# Mutating a minibinder against a phage portal protein

The target is a phage portal protein from Anaerotignum, possibly a single domain of it.

Target sequence: MEIVFSINNNAEIMVMPAAPEFEIAEAQGNDTFQGLTVNIRMIGNKELRTMSLSSFFPSKRYPWMSPYADVNPQAYIDFFKSIKTQRIPARIVISDNNDREVLNMAVSIDNFTYKYRKNGDVDYTLDMTEYVFVRAGGING

Starting binder: GRFVEAVLERLRREYPDDPRVAEAVRRYSDEQIENFLKPFDKRPDDLEHAARMFYNFAVAYAEELAAQEAAAQ

This is the structural model for those sequences.
Amino acid sequence: MEIVFSINNNAEIMVMPAAPEFEIAEAQGNDTFQGLTVNIRMIGNKELRTMSLSSFFPSKRYPWMSPYADVNPQAYIDFFKSIKTQRIPARIVISDNNDREVLNMAVSIDNFTYKYRKNGDVDYTLDMTEYVFVRAGGING
Amino acid sequence: GRFVEAVLERLRREYPDDPRVAEAVRRYSDEQIENFLKPFDKRPDDLEHAARMFYNFAVAYAEELAAQEAAAQ
């Protein structure tokens, strides 16, 4: 598995050092109305997908790292901070071991945390929500 | 550079019947493609990986940009 981000019409890309386990949440906006004699379940809209990543940015080359990744935690920190500063979406692409697309979606970066370790590695979390580009009469995926 | 040219040649071979490939490539200058492919030049012998990564990002973006242009007009 490989995780790659891009921004600004693919002007900048970052290959993540590793692909931690992740879970995609696909909630549905359903409600239950309590009637006088029976509860009624109302099926609503599909919610935007959400996911989170938690891992670290290595300060040195580890054997398990992607060969395409940067050995520079600050480069990753600057990249994700710039997304929030510019107030733009990113694109995440996750590929399997055959370079086949597992996930390809635009996302907002809802939260980014980072914590420096004494050895120079930096722990991070990323929380993101699917970003849909709006146009007249449709939804862009 | 020679790496970019090799990747684009592999891209056309990998997706020979996809009209979106030519469109996606046309949306970028040579410099933009080189900047995108820079991390993948760390393994320049793996042209398939670089070509698939470019395809995954460039085709998706081209479709989104076309949708945005339609909405903004």
């Amino acid at each position: 598995m490989e995780i790659v981000f891009s921004i600004n019409n693919n002007a900048e890309i970052m290959v993540m050092p590793a692909a931690p386990e992740f879970e995609i949440a696909e909630a549905q906006g359903n409600d239950t109305f309590q009637g006088l004699t029976v509860n009624i379940r109302m099926i609503g809209n599909k919610e935007l997908r959400t996911m989170s990543l938690s891992s670290f940015f290595p300060s040195k080359r580890y054997p398990w790292m992607s060969p395409y990744a940067d050995v520079n935690p600050q480069a990753y920190i600057d990249f994700f901070k710039s997304i929030k500063t510019q107030r733009i979406p990113a694109r995440i692409v996750i590929s399997d071991n055959n370079d086949r697309e597992v996930l390809n979606m635009a996302v907002s970066i809802d939260n980014f945390t980072y914590k420096y370790r004494k050895n120079g590695d930096v722990d991070y979390t990323l929380d993101m929500t699917e970003y849909v580009f709006v146009r007249a009469g449709g939804i862009n995926g | 550079g020679r790496f970019v040219e090799a990747v684009l040649e592999r891209l056309r071979r990998e997706y020979p019947d996809d009209p979106r490939v030519a469109e996606a490539v046309r949306r970028y200058s040579d410099e933009q493609i080189e900047n995108f492919l820079k991390p993948f030049d760390k393994r320049p012998d793996d042209l398939e990986h670089a070509a698939r990564m470019f395809y995954n990002f460039a085709v998706a973006y081209a479709e989104e940009l076309a949708a945005q242009e339609a909405a903004a007009q």

All structures and binding effects described here are computed predictions, not measurements.

## 1. P39Y + E64Y

Predicted binding of P39Y + E64Y is far weaker than that of the starting design, our initial reference. In the reference, binder P39 rests against target I13, while binder E64 forms a salt bridge with target R91 and touches F133.

The mutant cannot be placed reliably on the target. Crowding at position 39 and loss of the charge pair are both plausible causes, but the pair does not separate them. Neither mutation is kept.

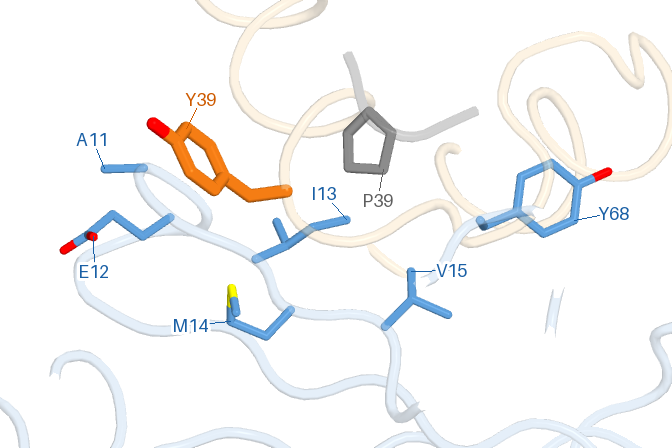
P39Y overlaid on the reference pose near target I13, V15 and Y68, with the old side chain gray, the new one orange and target residues blue. Only one of the repeated predictions is pictured each time, with dashes for its possible hydrogen bonds; only those that persist from model to model count as bonds in the text.

## 2. L65Q

L65Q increases predicted affinity and becomes the reference. The leucine, on binder helix 4, has no consistent partner, whereas glutamine lies against target N9. A polar amide probably suits this asparagine loop better than a hydrocarbon does, although no hydrogen bond from Q65 appears. Elsewhere, binder K42 gains a salt bridge to target D70.

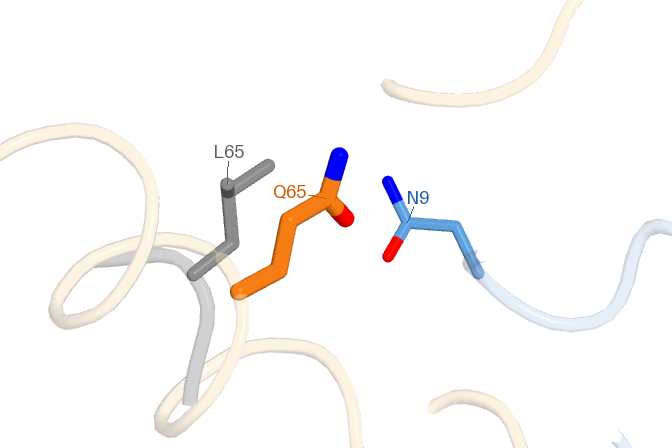
L65Q beside target N9.

## 3. Q68I

Q68I is predicted to be deleterious and is dropped. Both side chains, near the end of binder helix 4, touch target F133, so the contacts do not explain the difference. Offering that ring a more hydrophobic neighbor is not enough here.

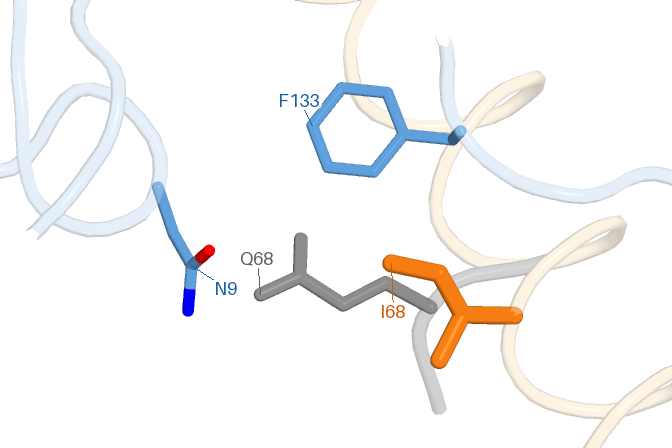
Q68I with target N9 and F133.

## 4. F40H + E64D

The predicted effect of F40H + E64D is strongly negative, and the reference stands. Binder F40, on helix 3, normally covers a hydrophobic patch made of target I13, V15 and Y68.

No dependable pose emerges for the mutant. Histidine may be too polar for that patch, and aspartate, one carbon shorter than glutamate, may struggle to reach target R91. Either could be responsible.

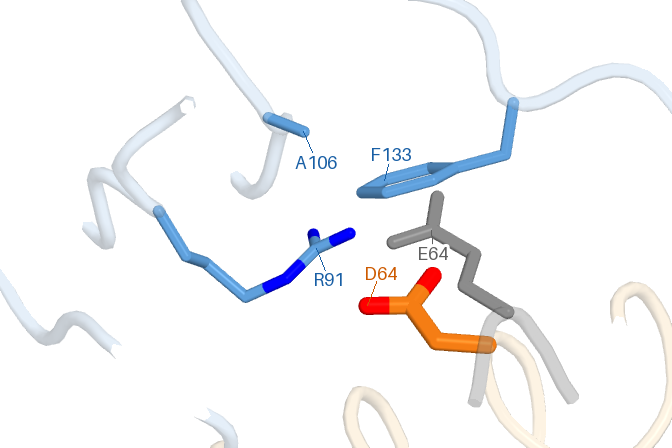
E64D overlaid on the reference pose near target R91, A106 and F133.

## 5. R43V + Y61L

R43V + Y61L is predicted to be roughly neutral and is not adopted. In the binder loop before helix 4, valine touches target P67 and Y68 just as arginine does, suggesting that the charge is dispensable. On helix 4, L61 stays against target N9 but cannot make the tyrosine's hydrogen bond.

Binder Y28 gains contact with target N10, while binder K42 and N56 lose their links to target D70 and V93, respectively. These changes may be minor or may offset each other.

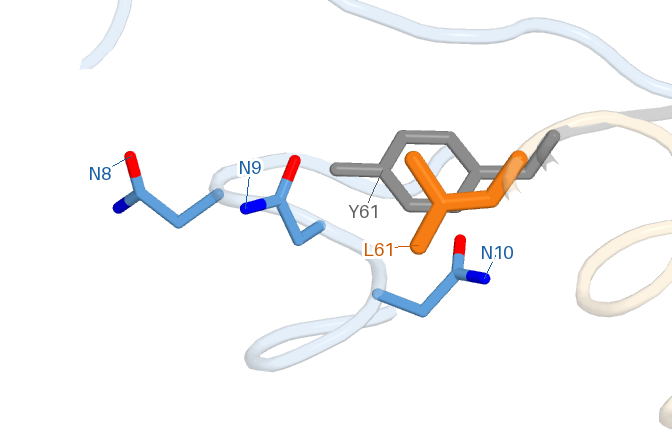
Y61L beside target N8, N9 and N10.

## 6. F36Y + M53E

Predicted affinity falls sharply with F36Y + M53E, so both are discarded. In the reference, F36 on binder helix 3 lies against target N10 and I13, and M53 on helix 4 grazes target E2, V4, S95 and D99.

The mutant has no trustworthy pose to inspect. A glutamate near two target acids could be repelled, and the tyrosine hydroxyl might be buried without a partner.

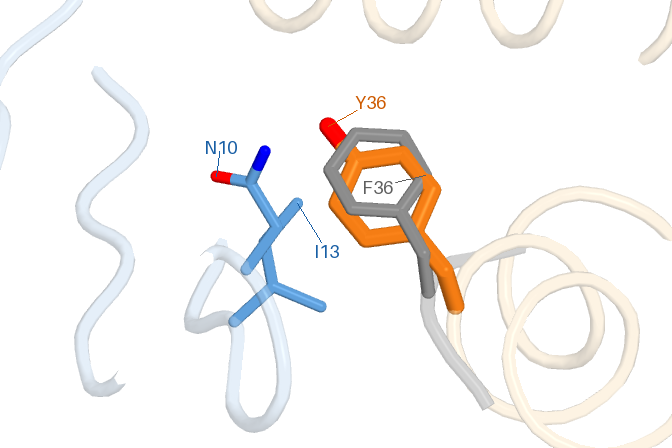
F36Y overlaid on the reference pose near target N10 and I13.

## 7. E9A

E9A gives weaker predicted binding and is left out. This position on binder helix 1 makes no persistent target contact before or after, and the only change is added packing of binder M53 against target V4. The contacts leave the loss unexplained.

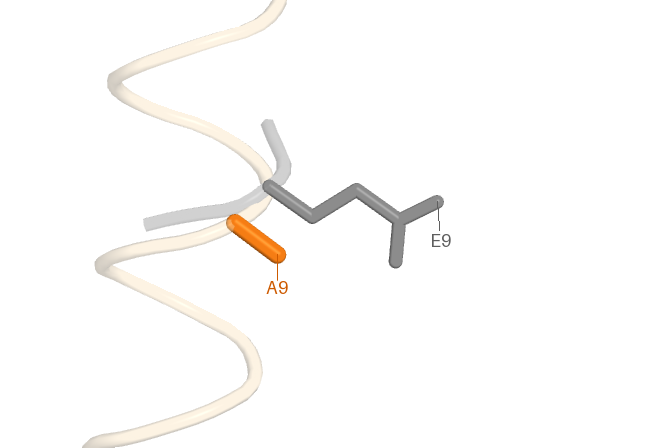
E9A on the binder, with no target residue near enough to draw.

## 8. P39A + E64P

P39A + E64P is predicted to be highly deleterious and is rejected. Binder A39 still touches target I13, but P64 loses both the R91 salt bridge and the F133 contact. Proline also lacks a backbone NH and may distort helix 4. That makes position 64 the likelier cause, though it is not tested alone.

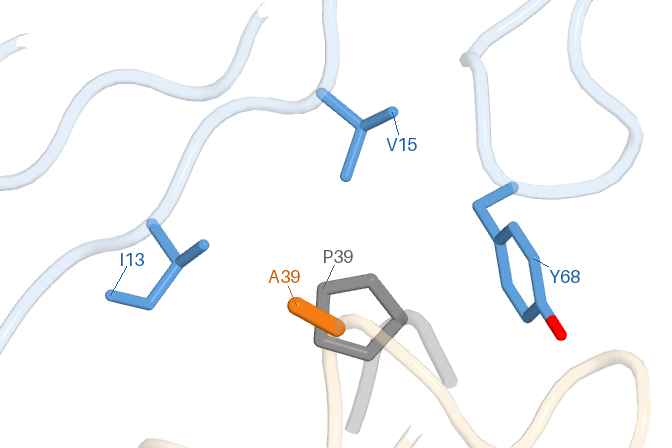
P39A with target I13, V15 and Y68.

## 9. F57Y + Y61H

With F57Y + Y61H, predicted binding is much weaker, and the reference is unchanged. Binder F57, on helix 4, nestles among target V4, F5, S6, N10, R91 and V93. Tyrosine adds a hydrogen bond to S6 but gives up V4 and F5.

Meanwhile, binder H61 leaves target N9 to hydrogen-bond with E101 and N104, and binder N56 trades target V93 for the backbone of D99. The helix seems to shift, with new polar bonds failing to make up for the original fit.

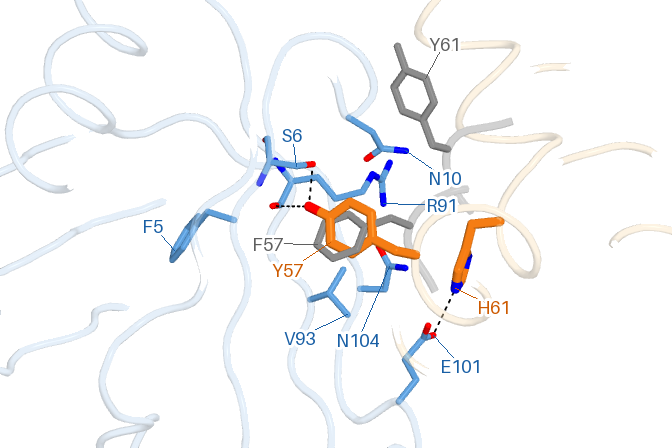
F57Y + Y61H among target F5, S6, N10, R91, V93, E101 and N104.

## 10. P39L

P39L decreases predicted affinity and is not kept. Leucine retains target I13 and also reaches Y68, but its neighbors on binder helix 3 lose out. F40 parts from target V15, and K42 loses its bonds to the target's A69 backbone and D70. The larger side chain may prop the helix away from the surface.

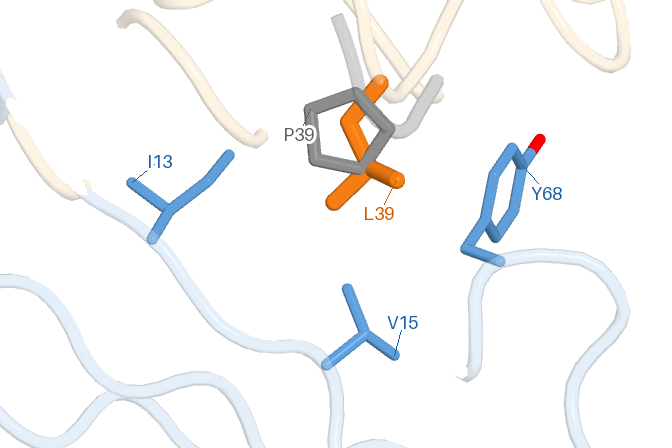
P39L near target I13, V15 and Y68.

## 11. Y61L + E64P

Y61L + E64P has a large negative predicted effect and is set aside. Binder L61 moves from target N9 to N104, and P64 again loses target R91 and F133. New contacts, including binder E69 with target F133, suggest a repositioned helix. Since Y61L is tolerated in mutant 5, suspicion falls mainly on the proline.

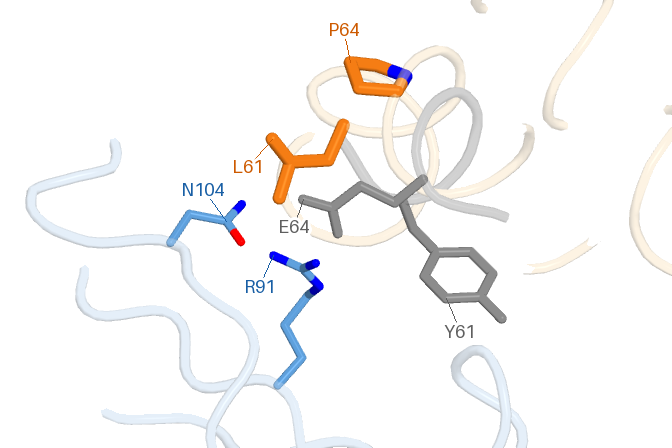
Y61L + E64P near target R91 and N104, with the reference binder overlaid on the new pose.

## 12. M53I + N56L + A67V + Q68I

Predicted binding is stronger with M53I + N56L + A67V + Q68I, and all four helix 4 mutations enter the reference. Binder L56 keeps target V93 and its own backbone hydrogen bond to N104, while adding contact with E101. I53 and V67 only brush the target, I68 has no stable contact, and binder K42 loses its salt bridge to target D70.

Leucine beside the hydrophobic V93 is an appealing explanation, but no single mutation can be credited. Q68I is unfavorable alone in mutant 3, so it may be a passenger or depend on its new neighbors.

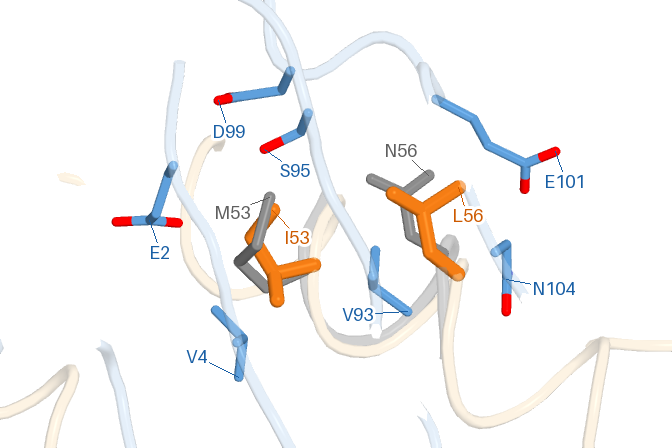
N56L and M53I with target E2, V4, V93, S95, D99, E101 and N104.

## 13. D30R

D30R leaves predicted affinity about the same, so the reference keeps aspartate. Neither residue at this site on binder helix 3 engages the target, which probably explains why reversing the charge matters so little.

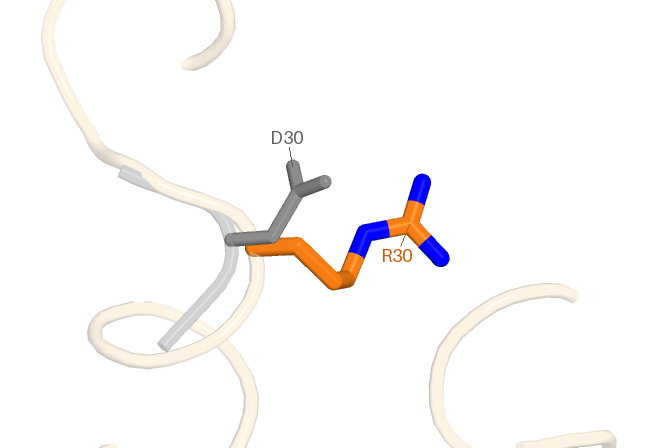
D30R on the binder, with no target residue within drawing range.

## 14. Y61Q + A70G

Y61Q + A70G is predicted to be beneficial and becomes the reference. Binder Q61 maintains contact with target N9, and G70, in the loop after helix 4, just reaches target R135. Binder I68 gains a backbone-to-backbone hydrogen bond with target A136.

Glycine may let the tail bend into that pairing, while glutamine may suit the polar loop. Their contributions are not separated.

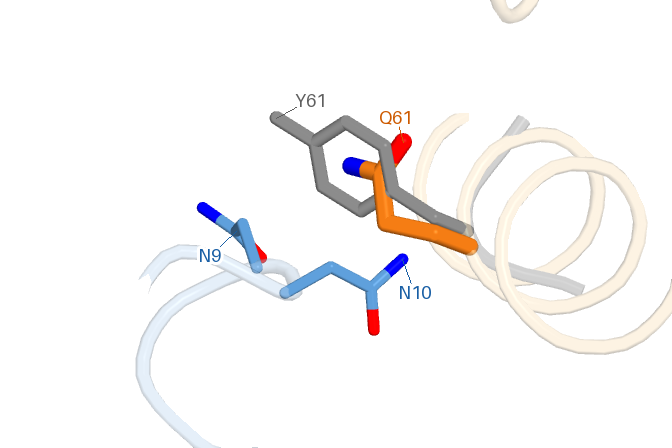
Y61Q beside target N9 and N10.

## 15. D46V + I68M

The predicted effect of D46V + I68M is negative, and neither carries forward. Binder M68 preserves the contacts with target F133 and A136. In the loop before helix 4, binder V46 now presses on target Y68, while binder K42 and R43 both lose that ring and K42 loses the A69 backbone bond.

Valine may displace more useful contacts, a cost apparently not repaid by new bonds from binder R52 to target D99 and binder Q61 to target N9.

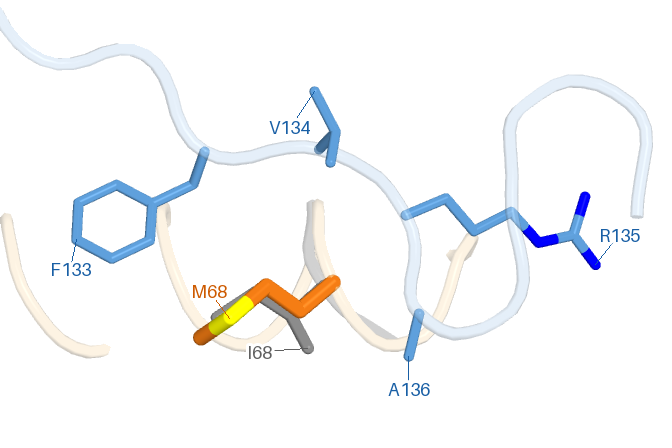
I68M alongside target F133, V134, R135 and A136.

## 16. F57H

F57H weakens predicted binding, so phenylalanine stays. Histidine keeps target V4, V93 and the backbone hydrogen bond to N10, and adds a bond to S6. However, it loses packing against F5, S6, N10 and R91. As with tyrosine in mutant 9, a polar ring seems to gain a hydrogen bond at the expense of fit.

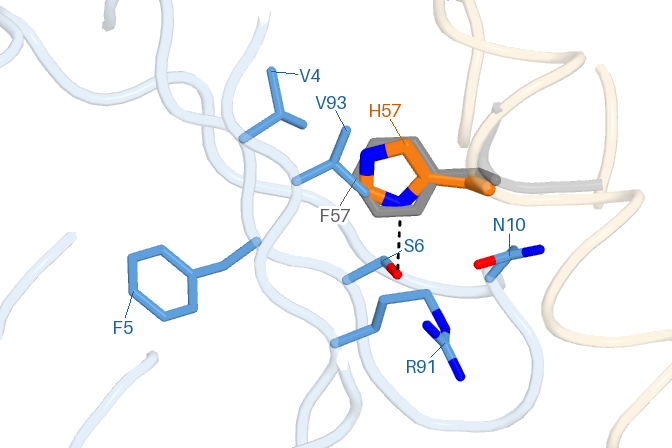
F57H among target V4, F5, S6, N10, R91 and V93.

## The final design and what the target wants

Mutant 14 is the best design, with far stronger predicted binding than the start. It carries M53I + N56L + Y61Q + L65Q + A67V + Q68I + A70G.

Final sequence: GRFVEAVLERLRREYPDDPRVAEAVRRYSDEQIENFLKPFDKRPDDLEHAARIFYLFAVAQAEEQAVIEGAAQ

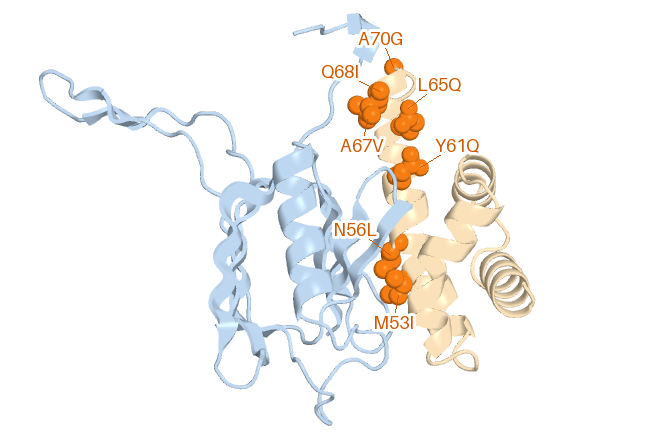
The final complex, with the target pale blue, the binder pale orange and side chains that differ from the start as orange spheres.

The predictions favor a nonpolar center: binder F57 in the pocket around target V4 and V93, and binder F36, P39 and F40 over the patch of target I13, V15 and Y68. They also favor glutamate at binder 64, facing target R91. Every mutant replacing it fares far worse, although each includes a second mutation. Binder K42 and R43 flank target Y68, and binder H49, never mutated, hydrogen-bonds to target E2 and D99.

At the edge, glutamine is favored at binder 65 beside target N9. Binder Q61, hydrophobic I53 and L56, and a flexible G70 have support only in combinations.

The predictions argue against polar rings at binder 57, bulk at 39 and proline at 64. Less directly, they discourage more polar residues at 36 and 40, an acid at 53 and valine at 46. An added contact tends not to help when it disturbs the packing already there.